Designing a minibinder against a DUF7668 domain

How does a small helical protein settle onto a surface that mixes charge with grease? The target, a DUF7668 domain-containing protein from Bacillota, presents strands and loops where acidic side chains lie among aromatic rings, leucines and a few arginines. Covering a nonpolar group is generally favorable, but covering a charged one strips away its water, a cost that a well-placed partner must repay.

The target's sequence is MVYAEKGKEQESFIAFIEHALGILSAENYSSFLAQFDSSRLSEQDLILALRYLDETRPVLKVDNPVLVTNRYQEECLAPFSDGGGFYLDYDLTTNGVGNDLTIQVEFLKEGDGYRVILEDLHTL

The binder's starting sequence is SLIAEIDELEREAGQLGPEGAALRQDFIQRLRARAGNPDENPTRQRDRLLADIARGRKKVAELRAAQ

A model of the two together, with the target as the first chain:
């Protein structure tokens, strides 16, 4: 669950994902997945995505975005058209440079907060 | 339709070099798979797919400009 004051959703959602990416940057895959209320990716799916869907490639180490001083990352937060929440695309970096991976996360209204779903990790 | 937009994106990517071929093999095939697999919430699936298509069109435009 993520809780956000009305009008401060973006700040809260960005703070959530940056915290989770800090865990991912430490290569703690099960702990990263545990940050979400649910995930469409298994740990195996996550690791394969970090290999660019190629089991012969090494697992990519992603930056902790809080520690990156150069802002090459882009995030895109948008509301769902049904008013039920938001979706967030957050571009990842490695060694301060975009690595062509994007994490997709959904924040769905539930009670006084948002249920957080890891949607995908993919190239583009 | 979403399928028509994905078809157009694939056609445009196919007019590019190796980077366009990579886009077709990974990103575009992923869009097709998701569009062909109905979600529990089709409205939100459509929102997400349209956003992904827009990212793909932006990438194609960037690759074309770099040629």
């Amino acid at each position: 669950m993520v809780y956000a004051e009305k009008g401060k959703e973006q700040e809260s959602f960005i703070a959530f994902i940056e915290h989770a990416l800090g865990i991912l940057s430490a290569e703690n895959y099960s702990s990263f997945l545990a940050q979400f209320d649910s995930s469409r990716l298994s740990e195996q799916d996550l690791i394969l995505a970090l290999r660019y869907l190629d089991e012969t490639r090494p697992v990519l180490k992603v930056d902790n975005p809080v520690l990156v001083t150069n802002r090459y990352q882009e995030e895109c937060l948008a509301p769902f058209s049904d008013g039920g929440g938001f979706y967030l695309d957050y571009d990842l970096t490695t060694n301060g440079v975009g690595n062509d991976l994007t994490i997709q996360v959904e924040f769905l209204k539930e009670g006084d907060g948002y249920r957080v779903i890891l949607e995908d990790l993919h190239t583009l | 339709s979403l399928i028509a937009e994905i078809d157009e994106l694939e056609r445009e990517a196919g007019q590019l070099g190796p980077e366009g071929a990579a886009l077709r093999q990974d990103f575009i095939q992923r869009l097709r798979a998701r569009a062909g697999n109905p979600d529990e919430n089709p409205t939100r699936q459509r929102d997400r797919l349209l956003a992904d298509i827009a990212r793909g069109r932006k990438k194609v435009a960037e690759l074309r400009a770099a040629q």

All the structures and outcomes described here are computed, and none is measured. Every mutation is in the binder, and each mutant is built from and compared with the current lead, the best design up to that point.

What happens with leucine in place of Glu12 and lysine in place of Arg34? The mutant ranks higher than the starting design and becomes the current lead. In the second helix, Arg34 only grazes the target's Gln104 and Glu119, whereas Lys34 forms a salt bridge with target Asp120. Position 12, in the first helix, makes no lasting target contact before or after. The new charge pair is a plausible reason, but the two mutations are not tested apart.

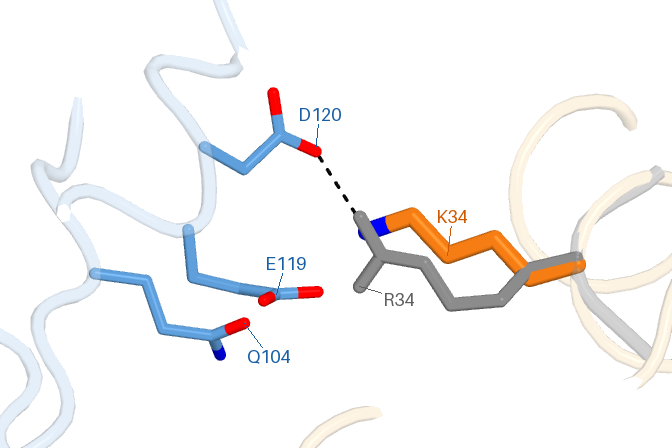
Lysine in place of Arg34 near the target's Gln104, Glu119 and Asp120, with the old side chain gray, the new one orange and target residues blue. Dashes in these pictures mark polar contacts in a single prediction; a bond that most other predictions lack is treated as absent in the text.

What about glutamate in place of Arg30, with glutamine in place of Lys34? This pair comes out behind in the prediction. Arg30, in the second helix, pairs with the target's Asp120, rests against its His122, and hydrogen bonds to that histidine and the backbone of target Thr123. Glutamate instead puts negative charge beside Asp120, while position 34 gives up its own salt bridge there. Leaving this acid without either positive partner probably hurts.

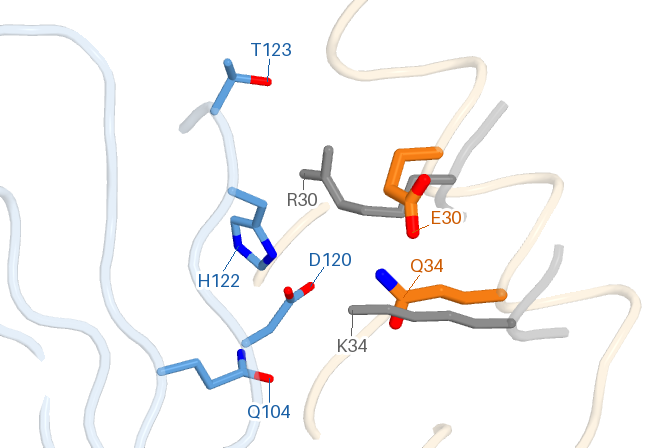
Glutamate in place of Arg30 and glutamine in place of Lys34, with the target's Gln104, Asp120, His122 and Thr123.

How does isoleucine fare in place of Phe27? It ranks about the same, so phenylalanine stays. Both side chains reach from the second helix to the target's Leu124, and isoleucine also touches target His122. Contacts elsewhere are traded, perhaps evenly: binder Glu19 gains a salt bridge to target Arg57, for example, as binder Asp39 loses one to target Arg40.

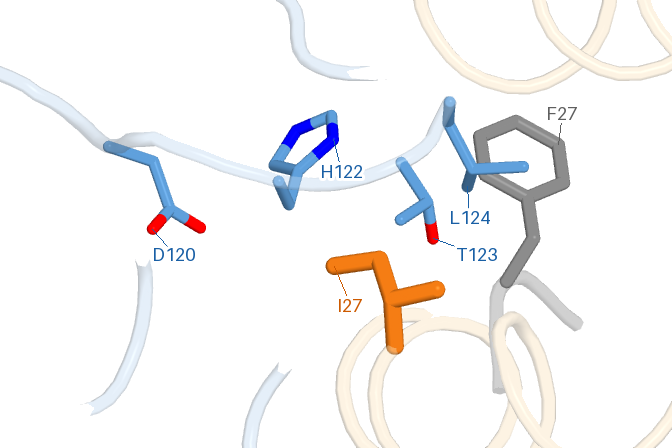
Isoleucine in place of Phe27, with the target's Asp120, His122, Thr123 and Leu124.

What does arginine do in place of Lys58? The ranking hardly moves, and the mutation is not kept. Lys58, in the third helix, forms a salt bridge with the target's Glu74, while arginine finds no regular partner despite carrying the same charge. That bridge seems to contribute little.

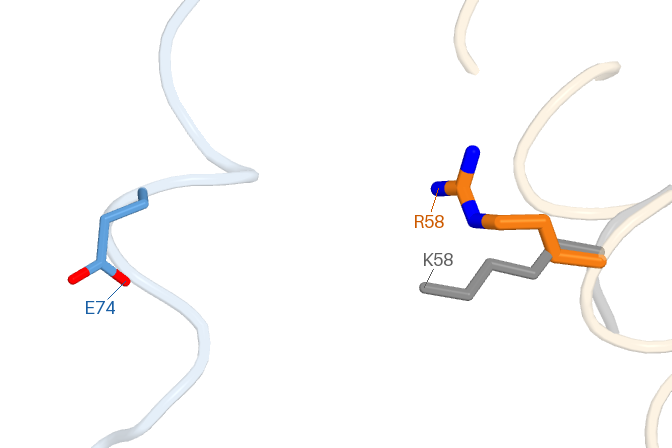
Arginine in place of Lys58, with the target's Glu74.

And proline in place of Arg44? The mutant ranks lower. Early in the third helix, Arg44 lies against the target's Phe80, Asp82 and Leu108 and forms a salt bridge with the aspartate. Proline keeps only the contact with Phe80. Its short, uncharged ring probably cannot replace the reach and charge of arginine.

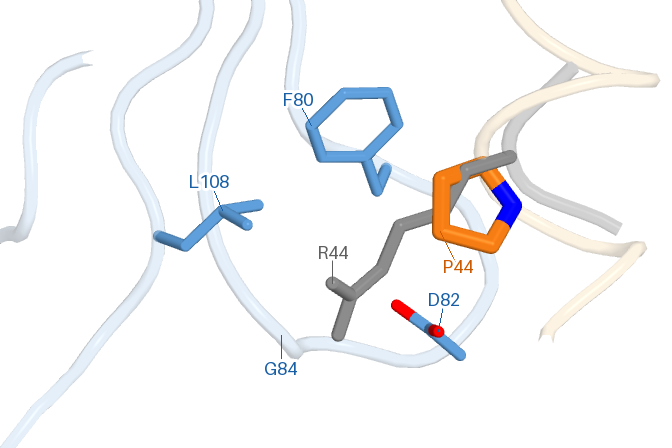
Proline in place of Arg44, with the target's Phe80, Asp82, Gly84 and Leu108.

What follows from glutamate in place of Asp39 and tyrosine in place of Arg44? Together they come out behind in the prediction. At loop position 39, either acid pairs with the target's Arg40 and sits near the like charge of target Glu119. Tyrosine preserves the packing against target Phe80, Asp82 and Leu108 but cannot form the salt bridge. The missing charge is the likelier cause, though the loop mutation may share the blame.

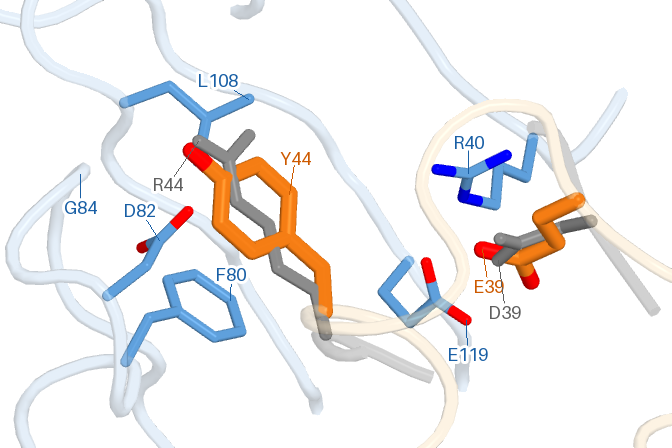
Tyrosine in place of Arg44 and glutamate in place of Asp39, with the target's Arg40, Phe80, Asp82, Leu108 and Glu119.

How does lysine compare in place of Arg44? It ranks lower than the current lead. Lysine keeps the salt bridge to the target's Asp82 and touches its Phe80 and Leu108, but no longer lies snugly against the aspartate. Binder Arg48 also loses its packing against Phe80. Taken with proline and tyrosine, this suggests that the site favors charge and broad packing together, which arginine's flat guanidinium group can supply.

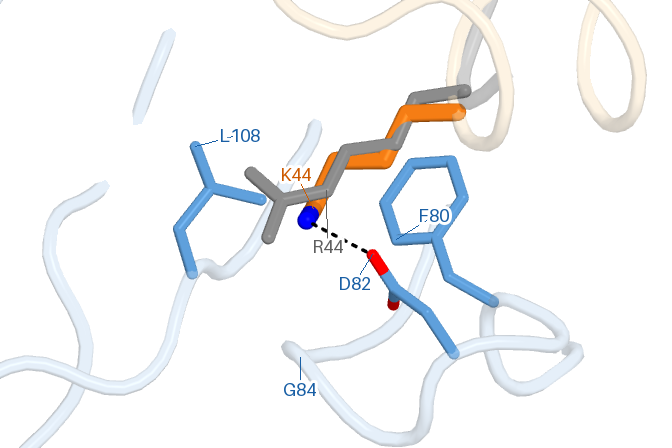
Lysine in place of Arg44, with the target's Phe80, Asp82, Gly84 and Leu108.

What is the effect of phenylalanine in place of Arg30? The prediction puts this mutant behind. The ring still rests on the target's His122, but it cannot reproduce the salt bridge to target Asp120 or the hydrogen bonds to His122 and the target's Thr123 backbone. Bulk alone appears insufficient among these polar groups.

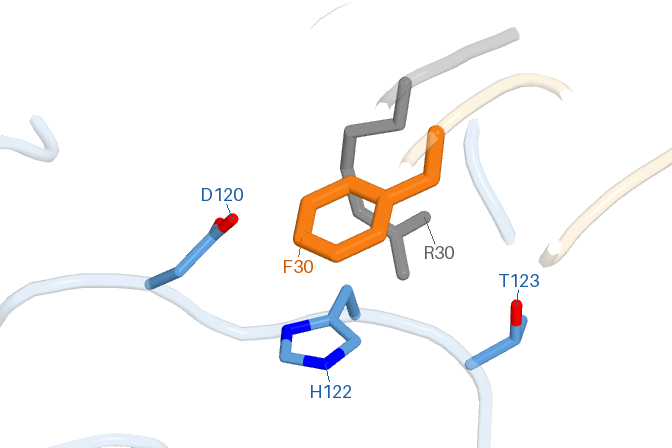
Phenylalanine in place of Arg30, with the target's Asp120, His122 and Thr123.

What about serine in place of Glu40? The two designs come out roughly level, and the current lead stands. The binder's loop glutamate forms a salt bridge with the target's Arg40, whereas serine makes no persistent contact. Charge pairs on flexible loops often gain little over contact with water, which may be the case here.

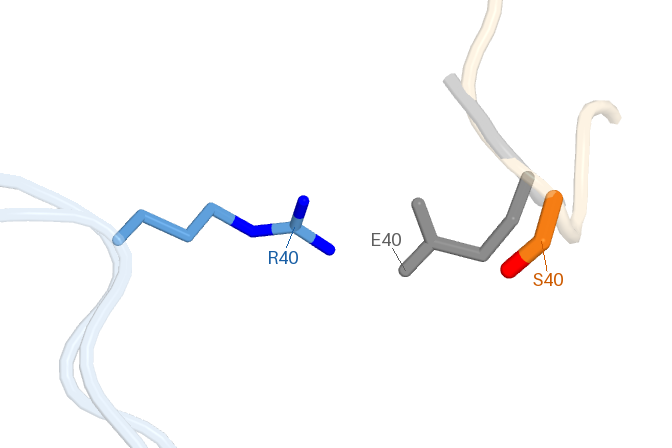
Serine in place of the binder's Glu40, with the target's Arg40.

How do asparagine in place of Arg30 and serine in place of Asp47 fare together? They come out behind in the prediction. Asn30 offers a hydrogen bond to the target's Asp120 instead of arginine's wider network. Asp47, in the third helix, nestles against target Phe80 and Ser81 and hydrogen bonds to the latter's side chain and backbone, while the shorter serine scarcely reaches them. Either loss could account for the result.

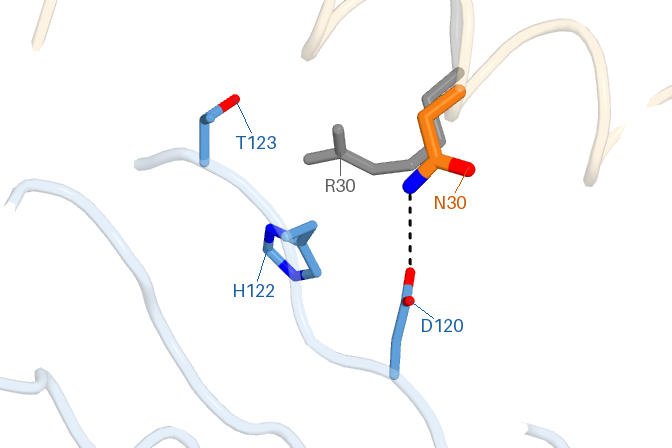
Asparagine in place of Arg30, with the target's Asp120, His122 and Thr123.

Where does valine in place of Gly56 leave the design? It ranks lower. Either residue at this third-helix position only brushes the target's Leu124, so the direct contacts do not explain the result. Elsewhere, binder Asp26 loses its hydrogen bond to target Thr123, and binder Arg55 its salt bridge to target Asp89. The added bulk may disturb how the helices sit.

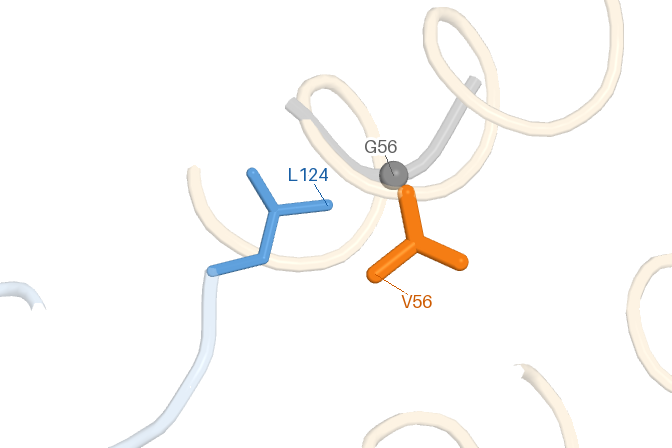
Valine in place of Gly56, with the target's Leu124.

What happens with threonine in place of Asn41? This mutant falls behind in the prediction. The loop asparagine lightly touches the target's Asp82, and threonine has no steady partner. Binder Glu40 loses its bridge to target Arg40, but serine at position 40 gives that up without evident cost. The contacts leave this outcome unexplained.

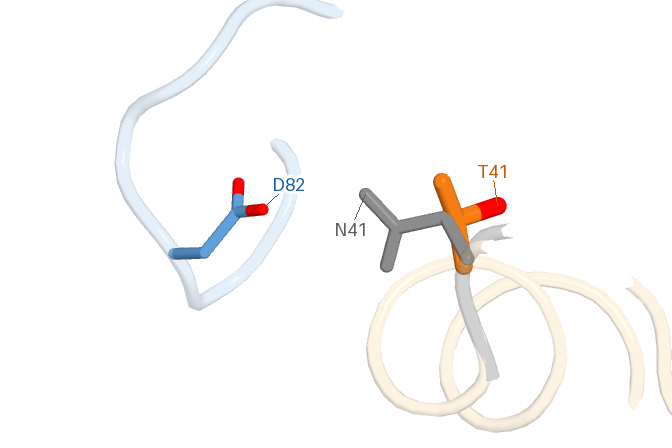
Threonine in place of Asn41, with the target's Asp82.

And isoleucine in place of Asp26? It comes out ahead in the prediction and becomes the current lead. The second-helix aspartate hydrogen bonds to the target's Thr123, whereas isoleucine lies against both that threonine and target Leu53. A nonpolar side chain plausibly suits the leucine better than a carboxylate does. Binder Arg24 also gains contacts with target Asp100 and Leu124, so some of the benefit may be indirect.

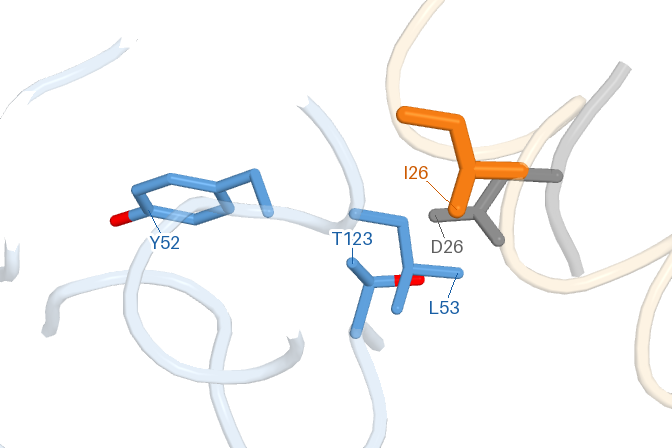
Isoleucine in place of Asp26, with the target's Tyr52, Leu53 and Thr123.

What does glycine do in place of Asp47? The design ranks lower. The packing against the target's Phe80 and Ser81 disappears along with the hydrogen bonds to Ser81, leaving a faint touch on target Tyr87. With position 47 changed alone, the case for the aspartate is clearer, although glycine may also weaken the helix.

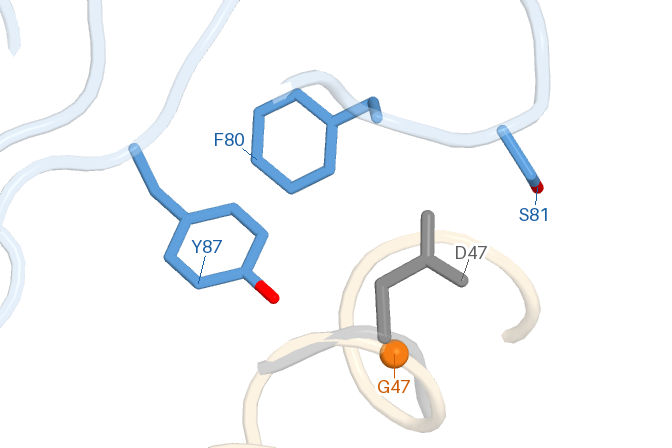
Glycine in place of Asp47, with the target's Phe80, Ser81 and Tyr87.

How does lysine fare in place of Phe27? This mutant ranks higher and takes over as the current lead. Phenylalanine lies against the target's His122, Thr123 and Leu124, with a backbone hydrogen bond to Thr123. Lysine still touches His122 and Leu124, and adds a salt bridge to target Asp120 and a hydrogen bond to target Gln104. Its charged tip probably supplies what the earlier isoleucine lacks at this position. The binder also shifts, bringing its Leu9, Glu19 and Ala22 against the target's Leu124, Arg57 and Leu53, respectively.

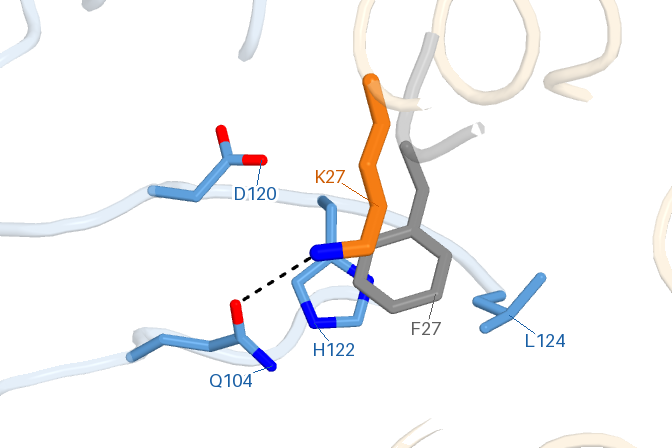
Lysine in place of Phe27, with the old binder laid onto the new pose beside the target's Gln104, Asp120, His122 and Leu124.

What follows from serine in place of Ala22 and valine in place of Leu23? The pair comes out behind in the prediction. In the second helix, Ala22 touches the target's Leu53, and Leu23 fits against target Ala49, Leu53 and His122. The binder repositions, with serine out of steady contact and valine only skimming target Asp100. Lost nonpolar packing is a likely cause, though neither mutation is isolated.

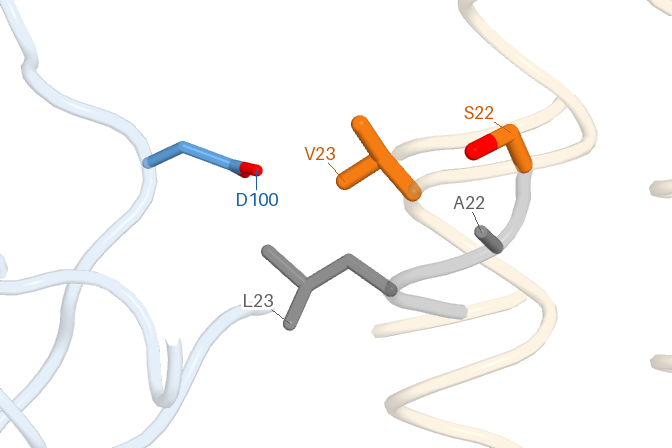
Valine in place of Leu23 and serine in place of Ala22, with the old binder laid onto the new pose beside the target's Asp100.

What about serine in place of Lys59? It ranks lower. From the third helix, Lys59 forms a salt bridge with the target's Asp100, lies against target Leu124 and hydrogen bonds to that leucine's backbone. Serine retains only the packing. The binder shifts and its Arg24 takes up both polar partners, apparently without making good the loss.

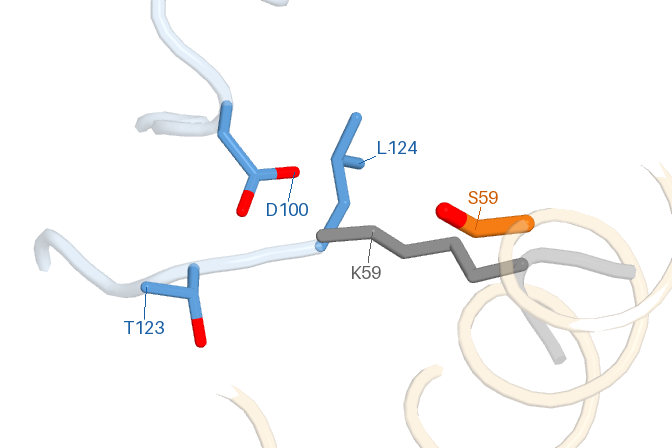
Serine in place of Lys59, with the target's Asp100, Thr123 and Leu124.

What is the effect of valine in place of Ala22? The prediction is essentially unchanged, so alanine stays. Valine leaves the target's Leu53 and just grazes its Arg57. As the binder moves, its Leu23 exchanges target Ala49 for target Tyr52, Asp100 and Thr123. These new contacts may offset those lost, suggesting that alanine's own packing is dispensable.

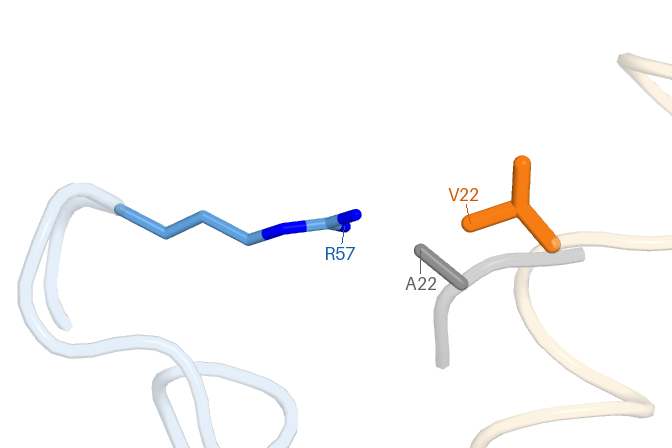
Valine in place of Ala22, with the old binder laid onto the new pose beside the target's Arg57.

How does alanine compare in place of Lys59? The mutant comes out behind in the prediction. Alanine holds neither Asp100 nor Leu124 of the target, and the binder again shifts as its Arg24 steps in. Since serine also ranks lower while keeping some packing, lysine's reach and charge seem to be what matter.

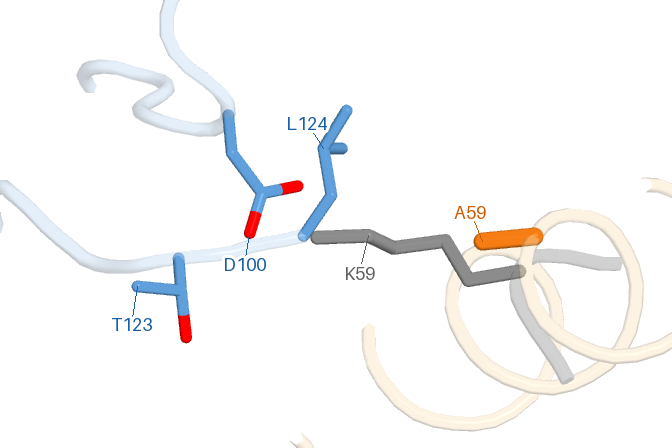
Alanine in place of Lys59, with the target's Asp100, Thr123 and Leu124.

Which design is best overall? It carries leucine in place of Glu12, isoleucine in place of Asp26, lysine in place of Phe27 and lysine in place of Arg34. It ranks far higher than the starting design, and its interface is predicted with confidence.

Its sequence is SLIAEIDELERLAGQLGPEGAALRQIKIQRLRAKAGNPDENPTRQRDRLLADIARGRKKVAELRAAQ

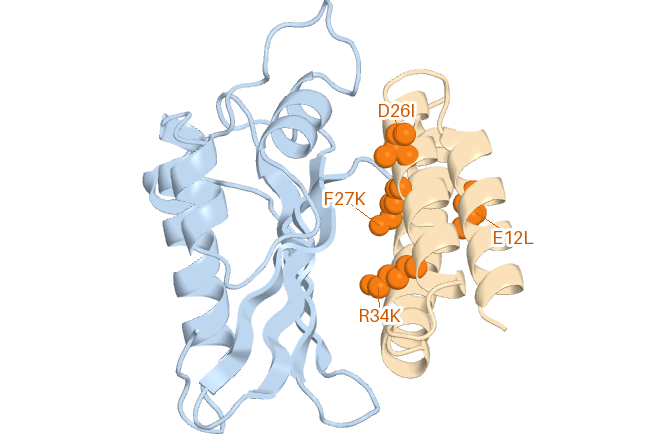
The whole final complex, with the target pale blue, the binder pale orange and the side chains that differ from the start as orange spheres.

So what does this target want from a binder? The predictions favor long, positive side chains that meet its acids: binder Lys27 and Arg30 at target Asp120, binder Arg44 at target Asp82, and binder Lys59 at target Asp100. They also favor an aspartate at binder position 47 to hydrogen bond with target Ser81, and nonpolar side chains at position 26 and probably 23 to cover target Leu53. In the final model, the binder's Lys34, Arg48 and Arg55 pair with the target's Glu119, Asp89 and Asp91, respectively, though their individual worth is untested.

What is best avoided? The predictions disfavor removing or reversing the charge at binder position 30, replacing Arg44 even with lysine, shortening Asp47 or Lys59, and putting valine at 56 or threonine at 41. They are largely indifferent to the salt bridges from binder Glu40 and Lys58. The charges they favor most clearly belong to side chains that also pack against the target or hydrogen bond with it.